# A nanobody against a DUF3240 domain-containing protein

Target, a DUF3240 domain-containing protein from Gammaproteobacteria bacterium: MNDTEALVTLNVPPDLEEQIVDWLLAREDGTGFTSFPVYGHSTSHAGLSPTEQVTGRQRRQQFQIQIRADNVNAFIDNVRQSFGAAGIHYWVLPLTLGGHLAAPT

Starting nanobody, numbered sequentially along the chain: DVQLQESGGGLVQAGGSLRLSCAASGSIDDLLIVGWWRQAPGKEREFVARIFKSRSTILADSVKGRFTISIDSAENTLALQMNRLKPEDTAVYYCFATRRRQYWGQGTQVTVSS

The predicted pose of the binder on its target:
């Protein structure tokens, strides 16, 4: 049937990195993910350390989670219930194709 | 598989205090996140406070300095101490928890009269 996938990106304050990792690892569906540090550039000083306010950039942790497209809304709702109002930004990209490269059959 | 039960709601005058409790059916120390959301009539649920397994806490800006969230491991309960209550704090308060999925209590009414 429809196996369309999407890439969910969570842009997360660094203080929440461990909690996001623990949460993603504990999920029932065994969803895999990758993460990497980034710098956010914002006109708002909310959540910036004194050093970040001087440099004009904020260290963030970005997570990428590949999910079936029909599960994206539920996944976002679950993130909102657990981490809402915590300064997390998200966006979702459709995937043309994705998968694991298994041995040829 | 986690059951949550709130208690401690009621009617209180503005400026007063109230303490909500939430009992969990499993060990509260094994939960990744526990906390409180609230819903006033005609509004969507609003985040109030959460505490992580690490015991770091996050409170909504609207309640910082007035509310305190804590866990009593010996009693296996989550608590919300609400001080200097305002009429705007009137809502049904829901306990929530996260482990493999999210779990919700039935809610307890808090009414703050002016």
């Amino acid at each position: 049937m429809n196996d369309t996938e999407a890439l969910v990106t969570l842009n997360v304050p660094p203080d929440l990195e461990e909690q996001i990792v623990d949460w993603l690892l504990a999920r029932e569906d065994g969803t895999g993910f990758t993460s990497f540090p980034v710098y956010g550039h914002s006109t708002s000083h909310a959540g910036l350390s004194p050093t970040e306010q001087v440099t004009g950039r904020q260290r963030r942790q970005q997570f990428q989670i590949q999910i079936r497209a029909d599960n994206v809304n539920a996944f976002i709702d679950n993130v909102r219930q657990s981490f809402g109002a915590a300064g997390i930004h998200y966006w979702v990209l459709p995937l043309t194709l994705g998968g694991h490269l298994a041995a040829p059959t | 598989d986690v059951q949550l039960q709130e208690s401690g709601g009621g009617l209180v005058q503005a400026g007063g205090s109230l303490r909500l409790s939430c009992a969990a059916s499993g060990s509260i120390d094994d939960l990744l996140i526990v906390g409180w959301w609230r819903q006033a009539p005609g509004k969507e649920r609003e985040f109030v406070a959460r505490i992580f397994k690490s015991r770091s806490t996050i409170l909504a800006d609207s309640v910082k300095g007035r509310f305190t969230i804590s866990i009593d491991s010996a009693e296996n309960t989550l608590a919300l101490q609400m001080n200097r209550l305002k009429p705007e704090d009137t809502a049904v308060y829901y306990c929530f928890a996260t482990r493999r999925r999210q779990y919700w209590g039935q809610g307890t009414q808090v009414t703050v009269s002016s």

Nothing was measured in a lab: the structures were predicted, and each outcome was judged by a computed score for the interface.

## The CDR3 edge and the CDR2 face

The first design carried Arg99Thr in the nanobody's CDR3 and was about level with the start by the score. Arginine had only grazed target Ala26, and threonine did the same, so this side chain seemed to contribute little to the interface. The starting sequence remained the working design.

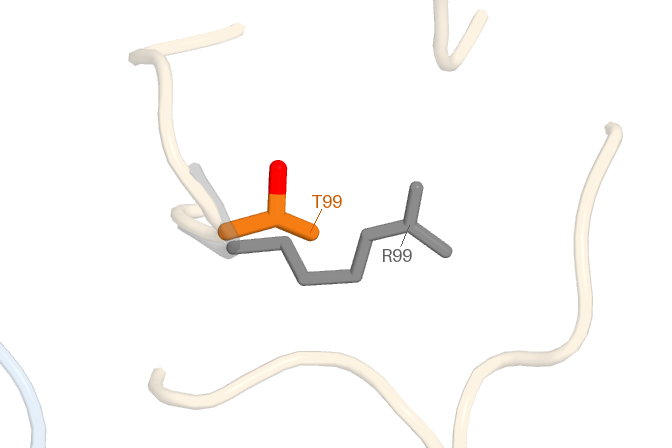
Arg99Thr, with the old side chain in gray and the new one in orange; target residues are blue in close-ups, but none lay near enough to be drawn here. These views use one predicted model apiece and draw its polar contacts as dashes; the description keeps to bonds found in a majority of the models.

Combining Arg50Leu, Phe52Leu and Ser54Tyr in CDR2 gave a design that was inferior by the score and was set aside. Binder Arg50 had hydrogen-bonded to the backbone of target Ser82 and Gly84 while lying against Phe83. Binder Phe52 had rested on target Leu16, Gln19 and Phe83, and binder Ser54 had hydrogen-bonded to that same Gln19. The variant could not be placed reliably on the target, and no single mutation could be blamed.

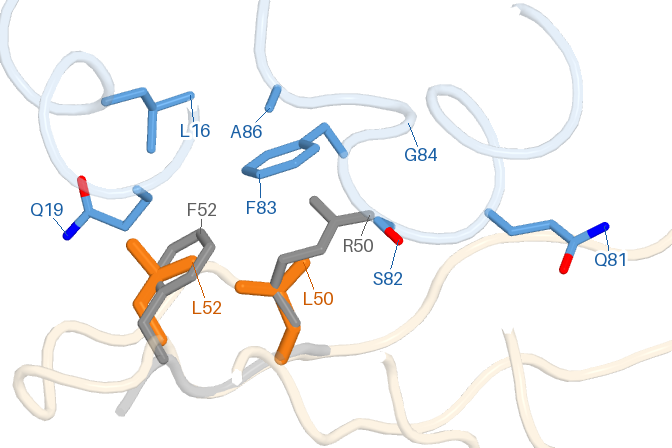
Arg50Leu and Phe52Leu laid onto the earlier design's pose, near target Leu16, Gln19, Ser82, Phe83 and Gly84.

Arg50Gly on its own was far inferior by the score, so arginine stayed. Glycine has neither a guanidinium group to donate hydrogen bonds to the target backbone at Ser82 and Gly84 nor a long stem to cover Phe83. Losing this hold where a target helix runs into a loop probably explained the drop, although the prediction gave no dependable complex to inspect.

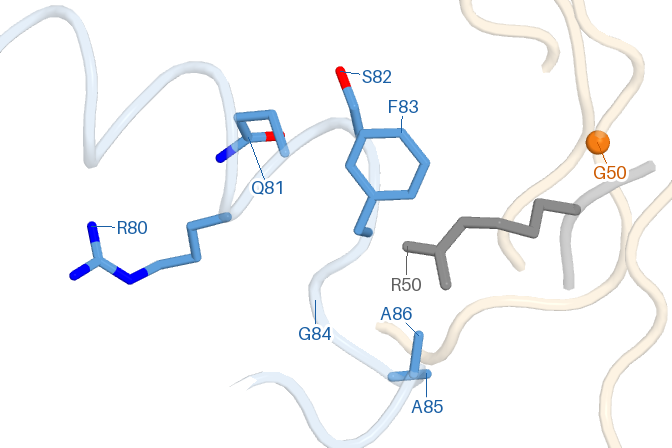
Arg50Gly beside the target stretch from Arg80 to Ala86.

## Position 102 and the CDR2 side chains

With Gln102Asp in CDR3, the nanobody was superior by the score and became the working design. Glutamine had leaned on target Asn78 and Gln81 and hydrogen-bonded to Ser82. The shorter, negatively charged aspartate instead formed a salt bridge with target Arg27, a plausible source of the gain. Nearby, binder Phe96 settled against target Gln81 and Ser82, and binder Arg50 also came to rest on that serine, while binder Thr98 lost its hydrogen bond to it.

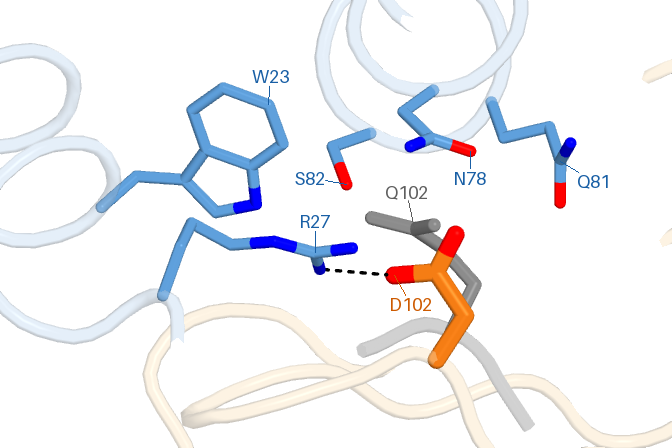
Gln102Asp among target Trp23, Arg27, Asn78, Gln81 and Ser82.

The CDR2 mutation Phe52Val proved far inferior to this working design by the score and was dropped. The phenyl ring had spanned target Leu16, Gln19 and Phe83, a largely nonpolar patch on the target's helices. Valine is also hydrophobic, but it is short and branches close to the backbone. No trustworthy arrangement of the complex emerged, which suggested that this patch needed reach or a flat ring as well as hydrophobicity.

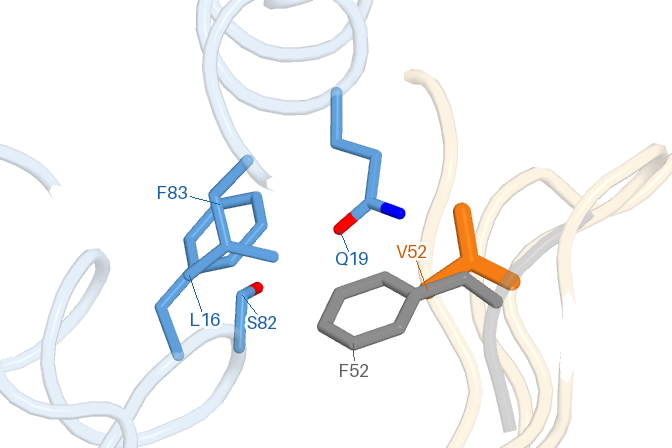
Phe52Val facing target Leu16, Gln19, Ser82 and Phe83.

Arg50Glu reversed a charge in CDR2, and by the score the result was far inferior. The binding geometry became uncertain, and the mutation was not kept. Arginine had donated hydrogen bonds to the backbone of target Ser82 and Gly84 and lain along Ser82 and Phe83. A charged glutamate accepts hydrogen bonds, just as backbone carbonyls do, so it presumably could not take over that role.

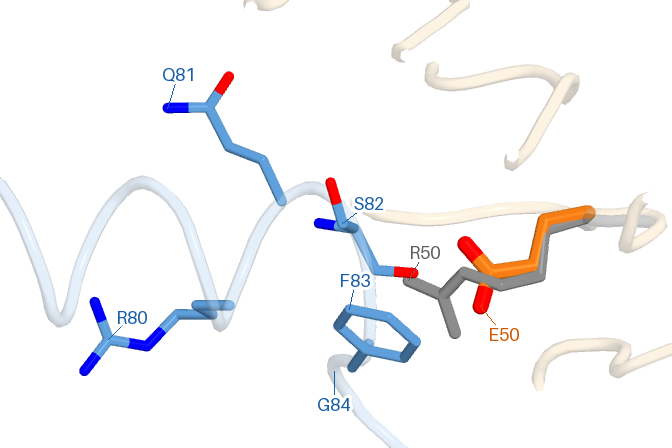
Arg50Glu laid onto the earlier design's pose, with target Arg80 through Gly84.

Another design joined Leu32Ser in CDR1, Arg50Thr in CDR2 and Arg101Asn in CDR3. It was far inferior by the score and was discarded. Binder Leu32 had sat against target Asp22 and Trp23, binder Arg50 had held the backbone around target Phe83, and binder Arg101 had formed a salt bridge with target Glu28. The new contacts could not be modelled reliably. Earlier results made the loss of Arg50 a likely contributor, but the three effects were not separated.

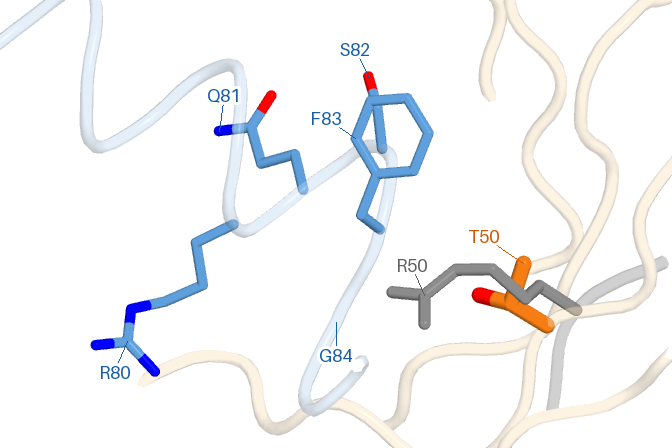
Arg50Thr next to target Arg80, Gln81, Ser82, Phe83 and Gly84.

Asp102Gly came out inferior by the score, leaving aspartate in place. The salt bridge to target Arg27 disappeared, and glycine made only glancing contact with target Gln81. Elsewhere in CDR3, Thr98 lost a hydrogen bond to target Arg27, Arg100 lost a backbone hydrogen bond with target Glu28, and Arg101 no longer nestled against that glutamate. The side chain at 102 therefore appeared to help hold CDR3 against this target loop.

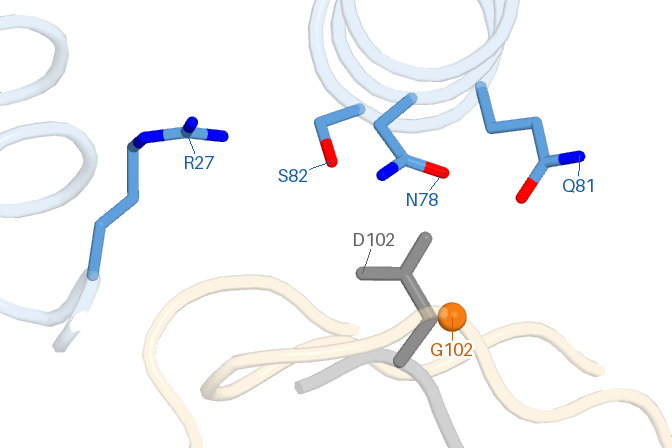
Asp102Gly with target Arg27, Asn78, Gln81 and Ser82.

## Around target Trp23 and Ser82

Thr98Ser, in CDR3, was superior by the score and joined Asp102 in the working design. Serine kept threonine's hydrogen bonds to target Trp23 and Arg27 and also reached Ser82. In addition, binder Ile33 came up against target Trp23, and the backbone of binder Arg99 gained a hydrogen bond to target Arg27. Removing the methyl group may have let the hydroxyl find a better position and the loop sit closer.

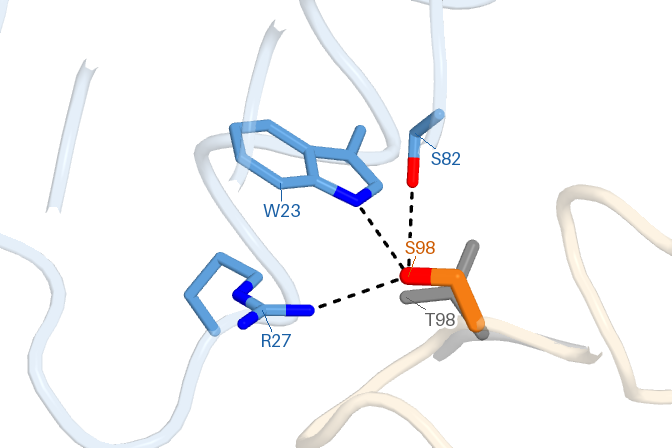
Thr98Ser among target Trp23, Arg27 and Ser82.

A design combining Phe52Met and Ser54Thr in CDR2 with Ser98Gly in CDR3 was far inferior by the score, and none of the three was kept. Binder Phe52 had covered target Leu16, Gln19 and Phe83, binder Ser54 had hydrogen-bonded to target Gln19, and binder Ser98 had bonded to target Trp23, Arg27 and Ser82. The variant's position on the target was too uncertain to show new contacts. Losing the ring at 52 or the hydroxyl at 98 could each have mattered, but the mutations' effects could not be told apart.

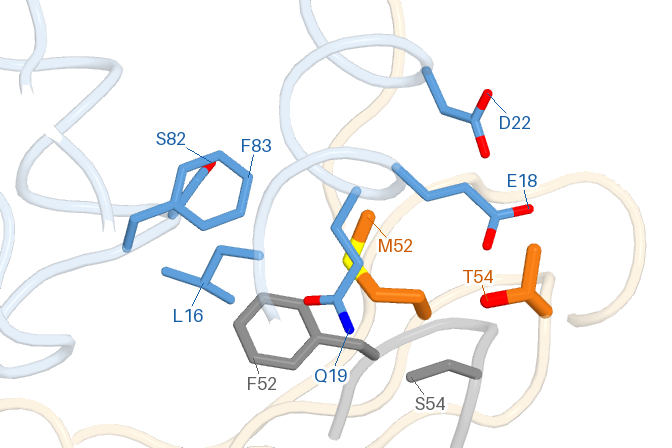
Phe52Met and Ser54Thr near target Leu16, Glu18, Gln19, Asp22, Ser82 and Phe83.

Leu32Glu in CDR1 left the score essentially unchanged and was not adopted from this design. Like leucine, glutamate lay against target Asp22 and Trp23, and it extended to Ala26, but it put a negative charge near that of Asp22. Binder Ile33 and Ile58 lost their contacts with target Trp23 and Ala86, respectively, and binder Arg50 lost a hydrogen bond to the backbone of target Gln81. These gains and losses may have been minor or may have cancelled.

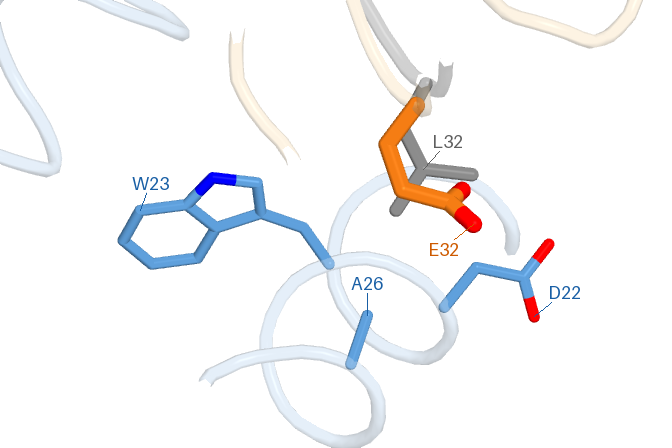
Leu32Glu beside target Asp22, Trp23 and Ala26.

The design with Phe96Leu, at the start of CDR3, was far inferior by the score, and phenylalanine was retained. Its ring had pressed against target Gln81 and Ser82, whereas leucine scarcely reached Gln81. Even polar residues on a helix offer a surface for a broad ring to cover, and the smaller aliphatic side chain apparently could not fill that space.

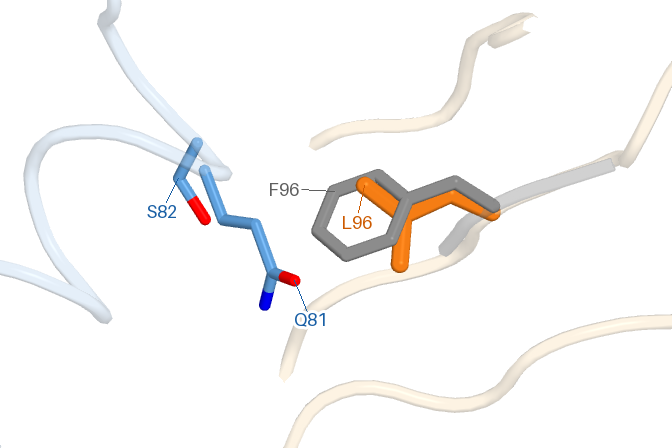
Phe96Leu opposite target Gln81 and Ser82.

Leu32Glu, Arg99Gly and Asp102Asn together were superior by the score, and all three entered the working design. Binder Glu32 again met target Asp22, Trp23 and Ala26 despite the like charge, and binder Gly99 preserved the backbone hydrogen bond to target Arg27. Binder Asn102 traded the salt bridge for hydrogen bonds to target Arg27, Asn78, Gln81 and Ser82, also resting on Asn78 and bonding to its backbone.

Framework Trp37 gained a hydrogen bond to the backbone of target Gln81 as binder Arg50 lost its own. Arg50 also eased away from its close fit against target Ser82, and binder Ile33 left target Trp23. An amide can both donate and accept hydrogen bonds, which made the Asn102 network an attractive explanation. However, only Leu32Glu had been tried alone, so the credit belonged to the combination.

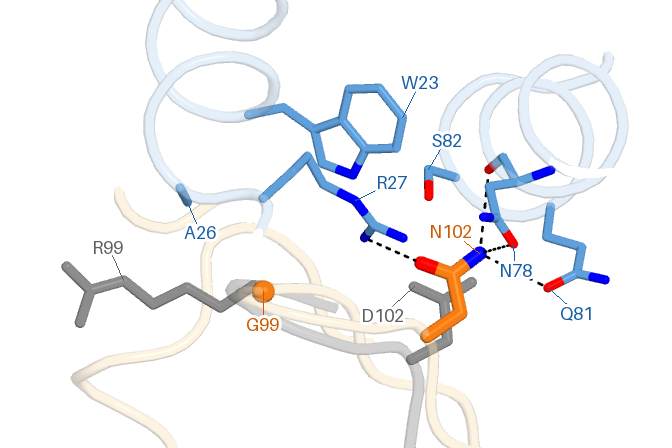
Asp102Asn and Arg99Gly among target Trp23, Ala26, Arg27, Asn78, Gln81 and Ser82.

## CDR3 along the target helices and loop

Phe96Gln was inferior to the new working design by the score and was not carried forward. Where the ring had covered target Gln81 and Ser82, glutamine only brushed them. Binder Asn102 moved against target Gln81, but binder Trp37 lost its hydrogen bond to that residue's backbone, and target Trp23 lost both its contact with binder Glu32 and its hydrogen bond with binder Ser98. A flexible polar side chain seemed a poor substitute for the ring's bulk.

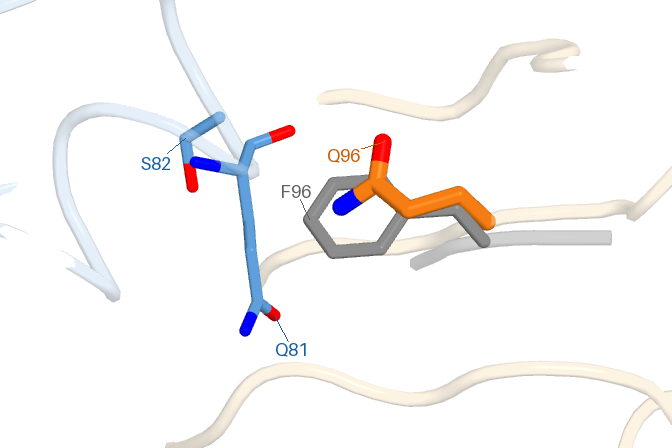
Phe96Gln near target Gln81 and Ser82.

Arg100Asn made no appreciable difference by the score, so the working design kept arginine. Asparagine gave up the salt bridge and close side-chain fit with target Glu28, but the hydrogen bond between the two backbones survived. The salt bridge thus looked dispensable, perhaps because binder Arg101 paired with the same glutamate.

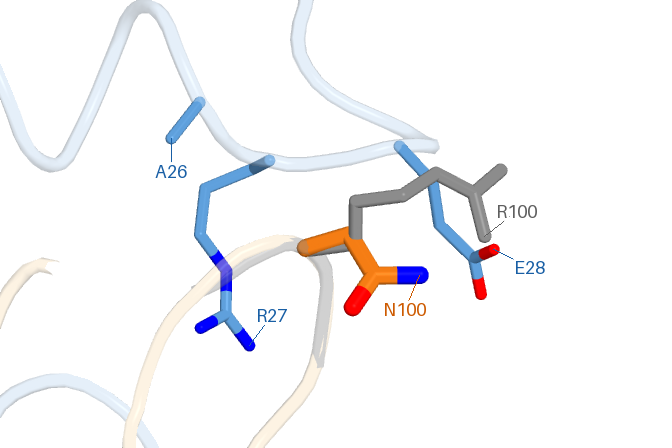
Arg100Asn alongside target Ala26, Arg27 and Glu28.

Asn102Gln restored the starting residue at that position; it was inferior by the score and was rejected. Glutamine still hydrogen-bonded to target Gln81, Ser82 and the Asn78 backbone, and it added Trp23, but the bonds to Arg27 and the Asn78 side chain were gone. Binder Ser98 and Gly99 also lost their hydrogen bonds to target Arg27, and binder Glu32 slipped off target Trp23. The extra methylene probably disturbed the network around Arg27, consistent with the earlier advantage of aspartate over glutamine.

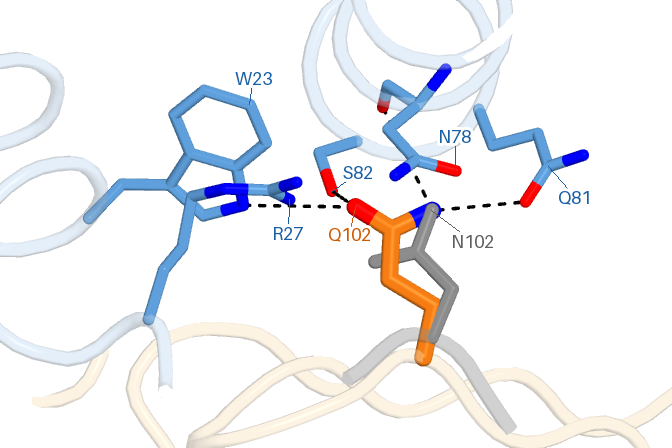
Asn102Gln among target Trp23, Arg27, Asn78, Gln81 and Ser82.

For Phe96Asn, the outcome was far inferior by the score, and the working design stood. The prediction did not settle on a credible complex, so what replaced the ring's contacts with target Gln81 and Ser82 was unknown. Taken with leucine and glutamine, asparagine suggested that the ring's size and shape mattered more here than polarity alone.

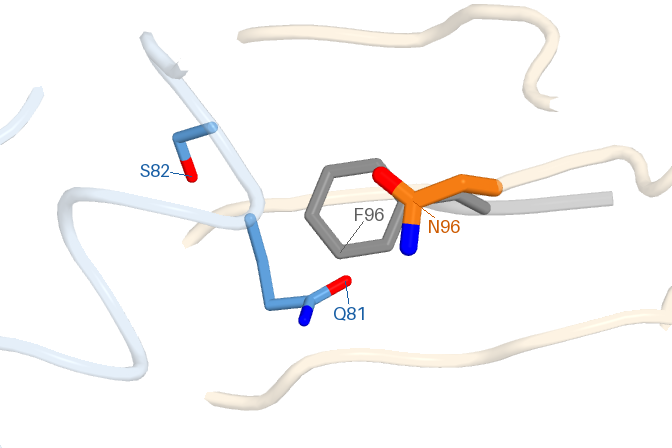
Phe96Asn with target Gln81 and Ser82.

Ser98Asp yielded a design far inferior by the score, and serine was kept. Aspartate retained hydrogen bonds to target Trp23 and Ser82 but lost the bond to Arg27, despite their opposite charges. Binder Gly99 also lost its backbone bond to target Arg27, binder Asn102 its bond to target Ser82, and binder Glu32 its contact with target Trp23. The site may have been too tight for a carboxylate, in keeping with its preference for serine over threonine.

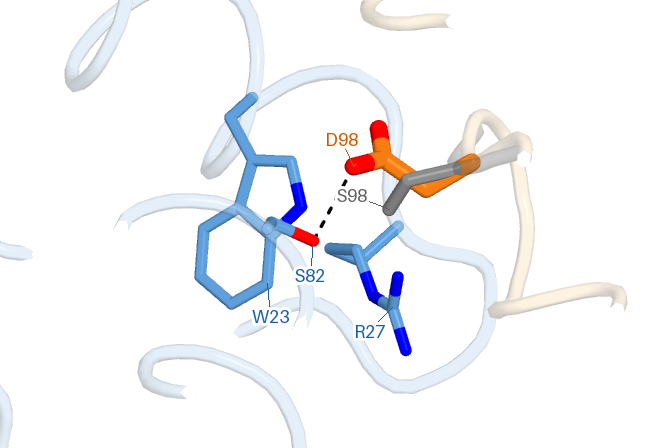
Ser98Asp beside target Trp23, Arg27 and Ser82.

## The whole interface

The best design overall carried Leu32Glu, Thr98Ser, Arg99Gly and Gln102Asn. It was far superior to the start by the score, and its interface was predicted with confidence.

Its sequence: DVQLQESGGGLVQAGGSLRLSCAASGSIDDLEIVGWWRQAPGKEREFVARIFKSRSTILADSVKGRFTISIDSAENTLALQMNRLKPEDTAVYYCFASGRRNYWGQGTQVTVSS

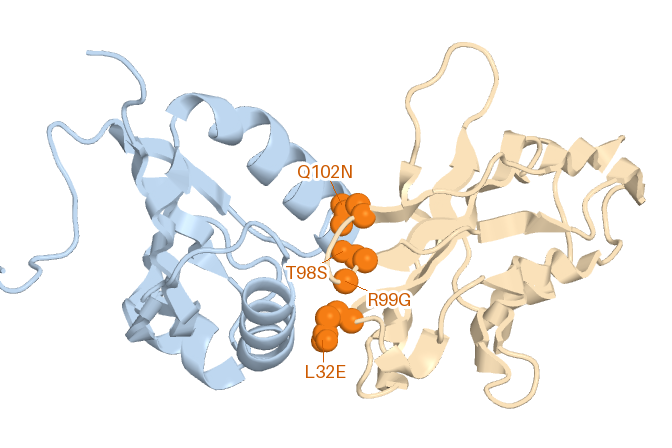
The final complex, with the target in pale blue, the binder in pale orange and the side chains that differ from the start as orange spheres.

The predictions favored a binder that gripped the target from Gln81 to Gly84 while engaging its Arg27 loop. Binder position 50 called for arginine to donate hydrogen bonds to the target backbone. Phenylalanine was preferred at binder 52, over target Leu16, Gln19 and Phe83, and at binder 96, over target Gln81 and Ser82. Framework Trp37, Phe47 and Trp104 also touched the target but were never varied.

Near target Arg27, the predictions favored short polar side chains: serine at binder 98 and asparagine or aspartate at binder 102, with asparagine in the best combination. Binder positions 99 and 100 tolerated change, apparently because they worked mainly through their backbones, and 32 accepted leucine or glutamate. The binder changes to avoid, by these predictions, were removing or reversing the charge of Arg50, shrinking either phenylalanine, putting aspartate at 98, and using glycine or the longer glutamine at 102.